Sequence changes in a nanobody designed against ThiS

The target was the bacterial thiamine biosynthesis protein ThiS: MKDRRTYMVKINGEEKEIAGKNLLEYLKEAGFEPERVVVERNLDIIPKDGLGNTIIQDEDVIEVLRFVGGG

The starting nanobody, numbered sequentially rather than by an antibody scheme, was: QVQLVESGGGSVQAGGSLRLSCAASGSIFRIKLMGWFRQAPGKEREGVAALVTSSGDTYYANSVKGRFTVSLDNAKNTVYLQMNSLKPEDTALYYCAARAFLTGDLSEPKSYEYWGQGTQVTVSA

In silico complex, binder last:
């Protein structure tokens, strides 16, 4: 009975069916280096030490921004 | 408006240490990220380190990781860059920068709204 938008999460503007996943584990699966990113979830920055305690929720809008630096 | 003033630059022999300071003033309550950039002669400005003001989380370029430490003194609204084990290739003009919005790459200079005038660091062999 739920529509596609109810189960959709946006990560860097792309829709993903990842509600219920642990945010830290998702970042590792997706190929991000958690120590090198800033994560903004629904306009709030999630501290690095809070990533493992964050469960991605339906309708979340998440921005993952890398720091590359040097070179 | 935000004003950034760097200090602490100077000359040091390889293996030495320096501590840079960046005092922030003005409308600083909206600043989410503060960073350090550097520009050596003939090179483009590059990201060195950054700090998220709300969490204290830090980020470093691979070339300085383990040698440089960025930190924030909230009471003084001052960001520091502790530079240890300095090498001649660290010679550059160092800039403090700040941004209120988290868009684009965190190490991309054009994504930063506010800049200091820079402080020179020279590391001799």

The site comprised target strand residues Val37, Val38, Glu40 and Glu63 to Arg66, neighbouring loops, helical Lys48 and the tail from Phe67 onward. All structures and outcomes were computed rather than measured, and may be mistaken. Each variant was made from the current lead, initially the starting design, and compared with it.

With p.Gly104Tyr, the binder was predicted to bind worse. This CDR3 glycine had only grazed target Leu65, and the variant could not be placed reliably on the target. The loop may lack room for a ring, or depend on glycine's flexibility.

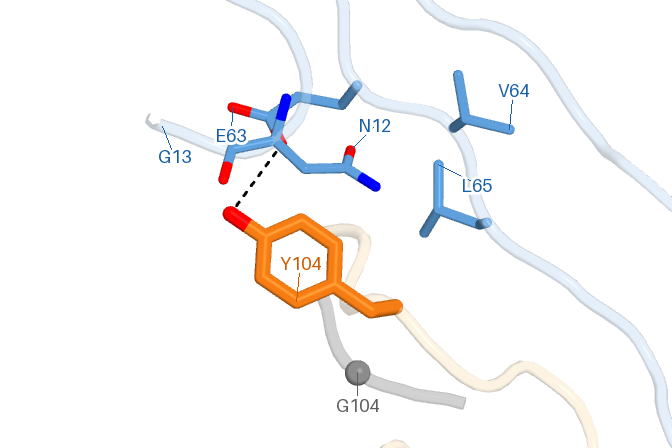
Binder p.Gly104Tyr near target Glu63 to Leu65, with the old side chain gray, the new orange and target residues blue. Only one of the repeated predictions is pictured each time, with dashes for its possible hydrogen bonds; only those that persist from model to model count as bonds in the text.

With p.Tyr59Val, the binder was expected to bind less avidly. In CDR2, Tyr59 had lain against target Arg36, Val37, Val38, Lys48 and Phe67 and hydrogen-bonded to the Val37 backbone. Valine lost that bond and no longer reached Val38 or Lys48. Binder Asp57 gained a salt bridge to Lys48, but binder Lys32 lost its own to Glu40.

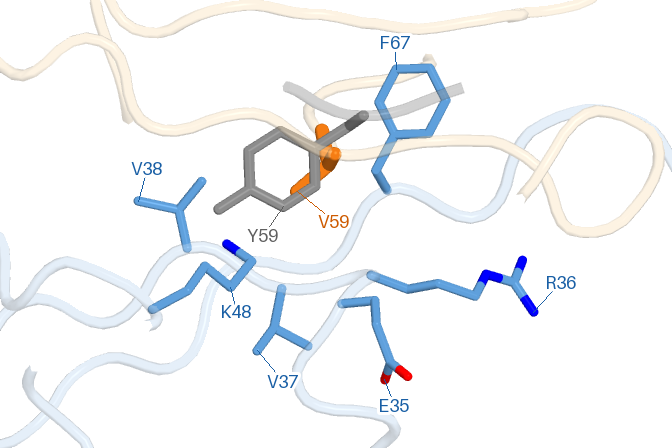
p.Tyr59Val with target Arg36 to Val38, Lys48 and Phe67.

Against p.Ser55Met + p.Thr103Tyr + p.Leu106Ile, the current lead was predicted to be much the better binder. CDR2 Ser55 had touched target Pro47, and CDR3 Thr103 had brushed Leu65. Leu106, also in CDR3, had nestled among Val38, Leu65, Arg66 and Phe67, pairing backbones with Arg66. No dependable complex emerged, and no single mutation could be blamed.

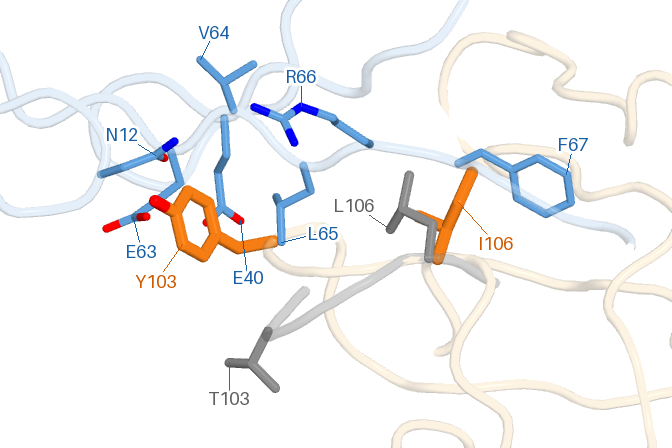
p.Leu106Ile and p.Thr103Tyr, overlaid on the earlier pose, near target Glu63 to Phe67.

The mutation p.Asp57Glu gave far worse predicted binding. CDR2 Asp57 had rested on target Lys48 and hydrogen-bonded to its backbone, whereas the variant's position was uncertain. Since the charge was preserved, side-chain length was the likelier difficulty.

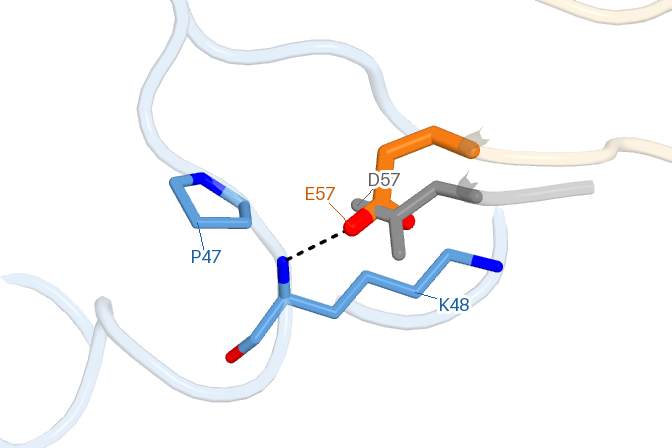
p.Asp57Glu beside target Pro47 and Lys48.

With p.Leu33Ile, the binder was expected to bind more avidly, and this variant became the current lead. Neither residue at this CDR1 position touched the target consistently, and the binder's framework lost contacts with target Arg36, Gly69 and Gly70. The contacts therefore did not explain the gain.

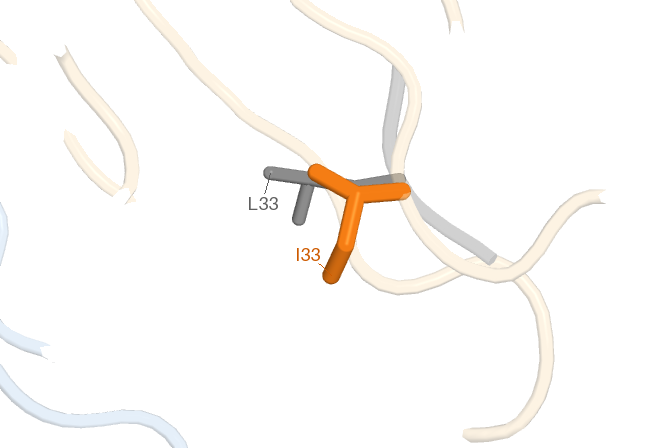
p.Leu33Ile, with no target residue close enough to draw.

When p.Asp57Glu was made on this background, the current lead remained the better binder in the prediction. Glutamate kept the interactions with target Lys48 and reached Pro47, but binder Ser55 left Pro47 and binder Thr58 lost its backbone hydrogen bond to Lys48. The longer side chain may have displaced its CDR2 neighbours.

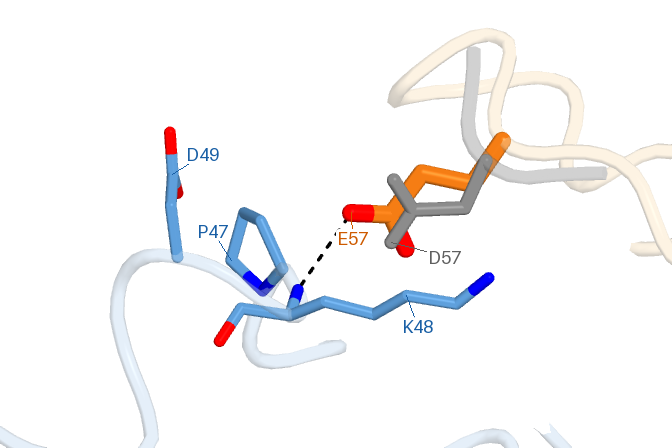
p.Asp57Glu beside target Pro47 to Asp49.

Introducing p.Ser107Asp improved predicted binding, and the mutation was carried forward. In the current lead, CDR3 Ser107 had touched target Phe67 and hydrogen-bonded to the Val68 backbone. Aspartate kept these contacts, leaned on Val68 and also bonded to the Gly69 backbone. A carboxylate accepts hydrogen bonds from backbone amides well, which plausibly steadied the glycine-rich tail.

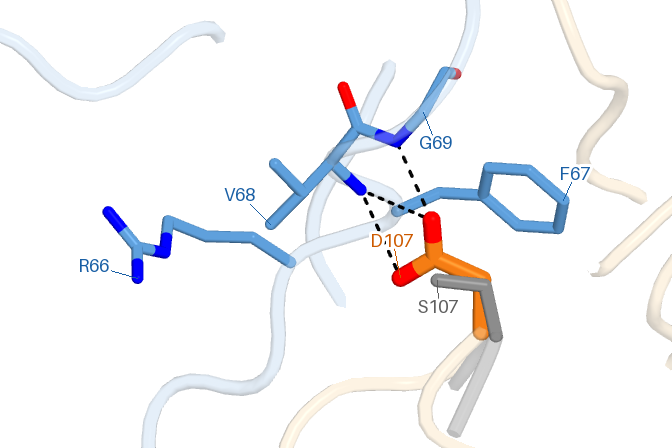
p.Ser107Asp with target Arg66 to Gly69.

With p.Asp57Glu + p.Thr58Pro + p.Leu102Pro, the binder was expected to bind far less avidly. Binder residues 57, 58 and 60 lost hydrogen bonds to target Lys48 or Arg36. In CDR3, Leu102 had covered Glu40, Ile45 and Leu65, but proline reached only Glu40. Proline restricts the backbone and lacks an amide hydrogen, which may have compounded the cost already seen with Glu57.

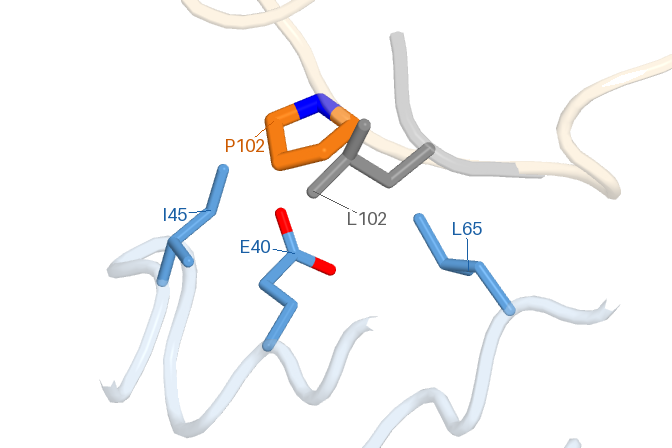
p.Leu102Pro near target Glu40, Ile45 and Leu65.

With p.Leu102Gly, the current lead was roughly matched in predicted binding and was retained. Glycine gave up leucine's packing, merely skimming target Leu65, but binder Phe101 moved onto Val38, Glu40 and Ile45. This neighbour apparently compensated, suggesting that either residue could cover the largely hydrophobic patch.

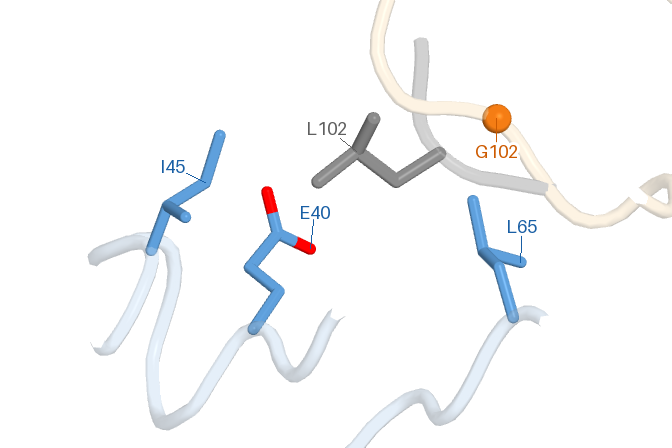
p.Leu102Gly near target Glu40, Ile45 and Leu65.

The combination p.Tyr59Val + p.Leu106Glu + p.Asp107Ala was predicted to bind far worse, and yielded no trustworthy pose. It removed the tyrosine ring, put a charge where leucine had met target Val38 and Phe67, and deleted the carboxylate facing the tail. Each was a plausible liability, though only Val59 had been examined alone.

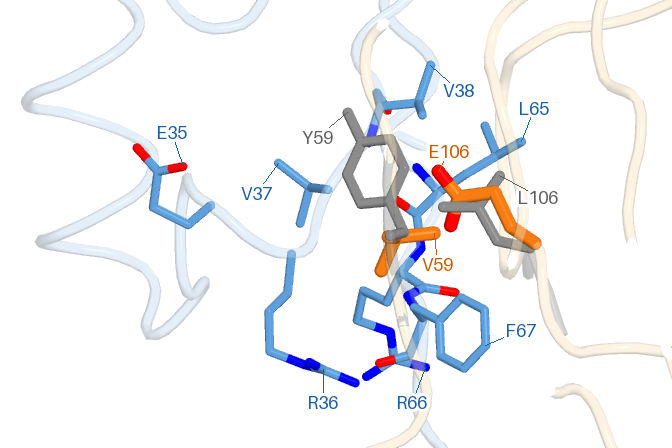
p.Tyr59Val and p.Leu106Glu, overlaid on the earlier pose, near target Arg36 to Val38 and Leu65 to Phe67.

With p.Lys32Arg, the binder was expected to bind much as before, and the mutation was not kept. In CDR1, arginine preserved lysine's salt bridge to target Glu40 and its contact with Ile45. An added hydrogen bond to the Leu43 backbone brought no evident benefit, so either positive side chain seemed adequate.

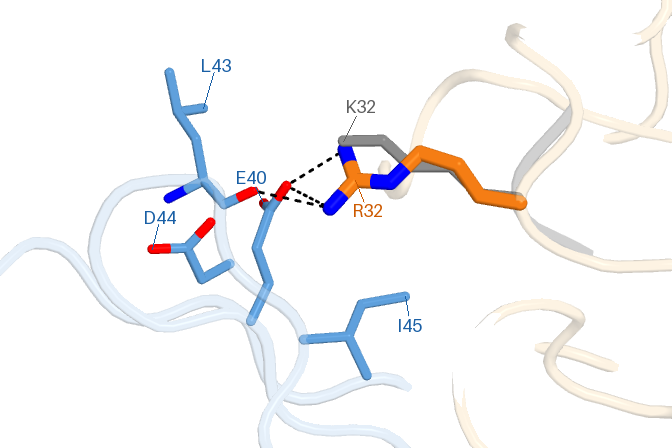
p.Lys32Arg with target Glu40, Leu43 and Ile45.

Against p.Tyr59Trp, the current lead was by far the better predicted binder. No reliable binding arrangement was found. Tryptophan is larger and lacks tyrosine's hydroxyl, so it may have fitted poorly between target Val37, Lys48 and Phe67. Together with the valine result, this suggested a space closely suited to tyrosine.

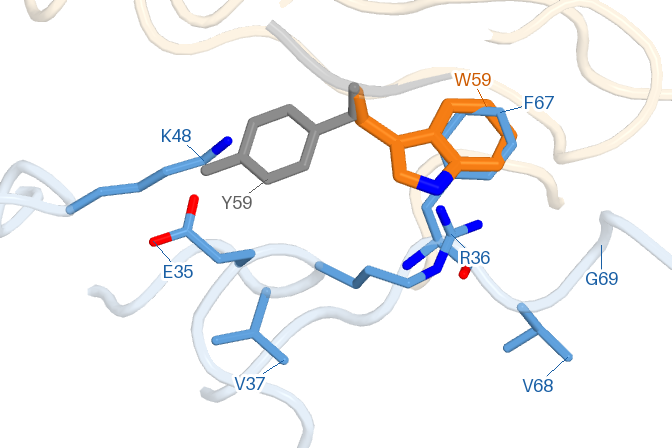
p.Tyr59Trp, overlaid on the earlier pose, near target Arg36, Val37, Lys48 and Phe67.

The variant p.Arg99Tyr + p.Gly104Val + p.Leu106Val was predicted to bind far worse, and its placement remained unresolved. CDR3 residues 99 and 104 had scarcely met target Leu65. Shortening Leu106 may have loosened its packing against Val38 and Phe67, but the loss of Gly104 or the new tyrosine could also have been responsible.

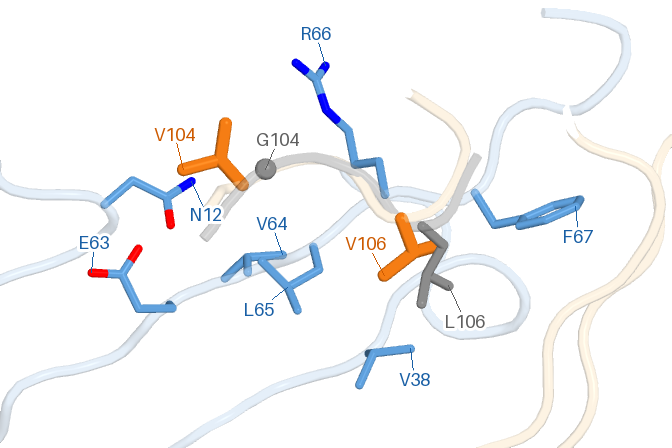
p.Leu106Val and p.Gly104Val near target Val38 and Glu63 to Phe67.

With p.Leu102Gln + p.Asp105Tyr + p.Asp107Leu, the binder was expected to bind much less avidly, with no credible pose. CDR3 Asp105 had formed a salt bridge with target Arg66 and hydrogen-bonded to its backbone. Removing this acid and the one facing the tail probably mattered, although their effects could not be separated from that of the polar Gln102.

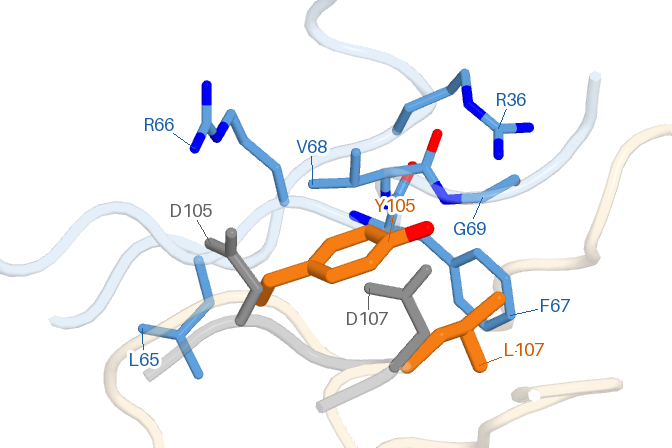
p.Asp105Tyr and p.Asp107Leu, overlaid on the earlier pose, near target Arg66 to Gly69.

Against p.Val52Ala + p.Ser54Asn + p.Leu102Phe, the current lead was computed to be the better binder. Phe102 extended leucine's contacts to target Val38, Val39 and Glu63, and CDR2 Asn54 settled on Ile45. However, Ala52 lost the hold that CDR2 Val52 had on Val38 and Ile45, and binder Lys32 also left Ile45. Broader packing in one place apparently did not offset losses in another.

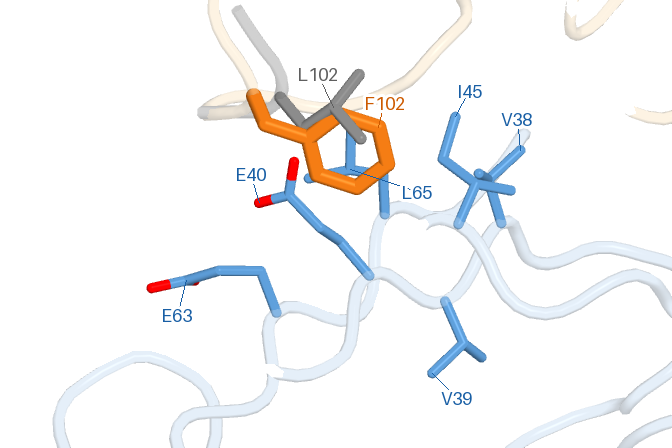
p.Leu102Phe with target Val38 to Glu40, Ile45, Glu63 and Leu65.

With p.Lys32Arg + p.Arg99Met + p.Asp105Glu, the binder was predicted to bind better, and the variant became the current lead. Met99 rested on target Leu65, which arginine had hardly reached, and binder Ile33 now met Val38. Glu105 kept the salt bridge and hydrogen bond to Arg66 but left Val68, while Arg32 again bonded to the Leu43 backbone. Because Arg32 alone had been neutral, the gain probably involved the CDR3 mutations, though neither was tested separately.

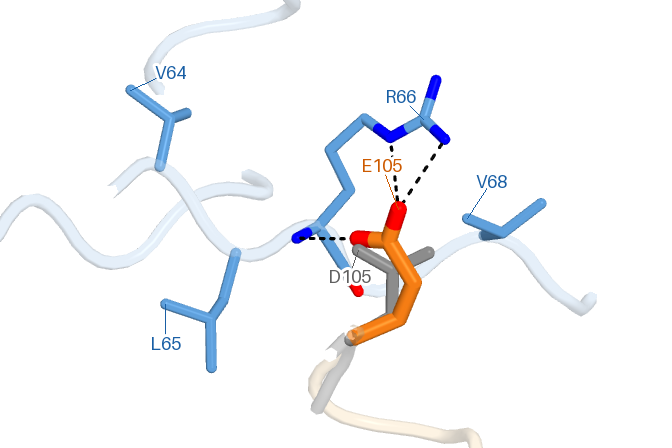
p.Asp105Glu with target Val64 to Arg66 and Val68.

With p.Ser55Thr, the binder was expected to bind about as before, and serine was retained. Both small hydroxyl-bearing residues touched target Pro47, and the extra methyl group found no new partner.

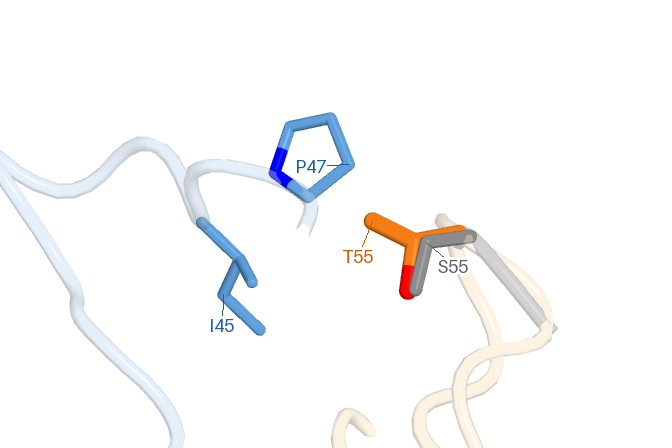
p.Ser55Thr near target Ile45 and Pro47.

Against p.Arg32Leu + p.Glu105Asn + p.Asp107Tyr, the current lead was predicted to be far the better binder. Leu32 lost the salt bridge to target Glu40, and Asn105 lost that to Arg66. Tyr107 still lay against Phe67 and Val68 but no longer hydrogen-bonded to the tail. The charged side chains thus seemed important collectively, though their individual shares were unknown.

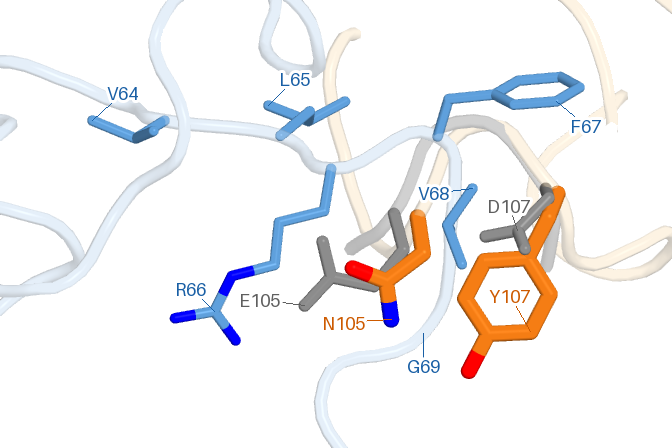
p.Asp107Tyr and p.Glu105Asn near target Arg66 to Gly69.

The best design overall carried p.Lys32Arg + p.Leu33Ile + p.Arg99Met + p.Asp105Glu + p.Ser107Asp. It was predicted to bind far better than the starting design, through a confidently modelled interface.

Its sequence was: QVQLVESGGGSVQAGGSLRLSCAASGSIFRIRIMGWFRQAPGKEREGVAALVTSSGDTYYANSVKGRFTVSLDNAKNTVYLQMNSLKPEDTALYYCAAMAFLTGELDEPKSYEYWGQGTQVTVSA

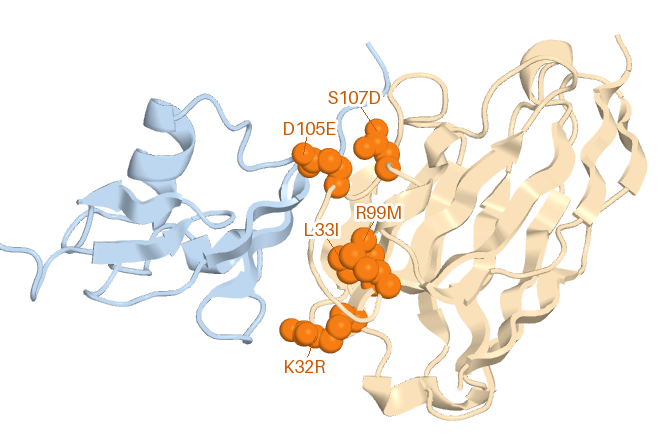
The final complex, with the target pale blue, the binder pale orange and side chains that differ from the start as orange spheres.

Overall, the predictions favored hydrophobic cover of target Val38, Ile45, Leu65 and Phe67, bordered by polar anchors. On the binder, Tyr59 was preferred to a smaller or larger side chain, Asp57 to glutamate beside target Lys48, and Asp107 to serine against the tail backbone. Isoleucine was favored at 33 for unclear reasons. The best design paired a positive residue at 32 with target Glu40 and an acid at 105 with Arg66, while Val52, Met99 and Leu106 supplied packing, although evidence for these preferences came largely from combined mutations. Position 55 tolerated threonine, and 102 tolerated glycine when Phe101 filled in. The predictions argued against bulk at 104, against stripping the charges at 32, 105 and 107 and, more tentatively, against replacing Leu106 or introducing prolines into the contacting loops.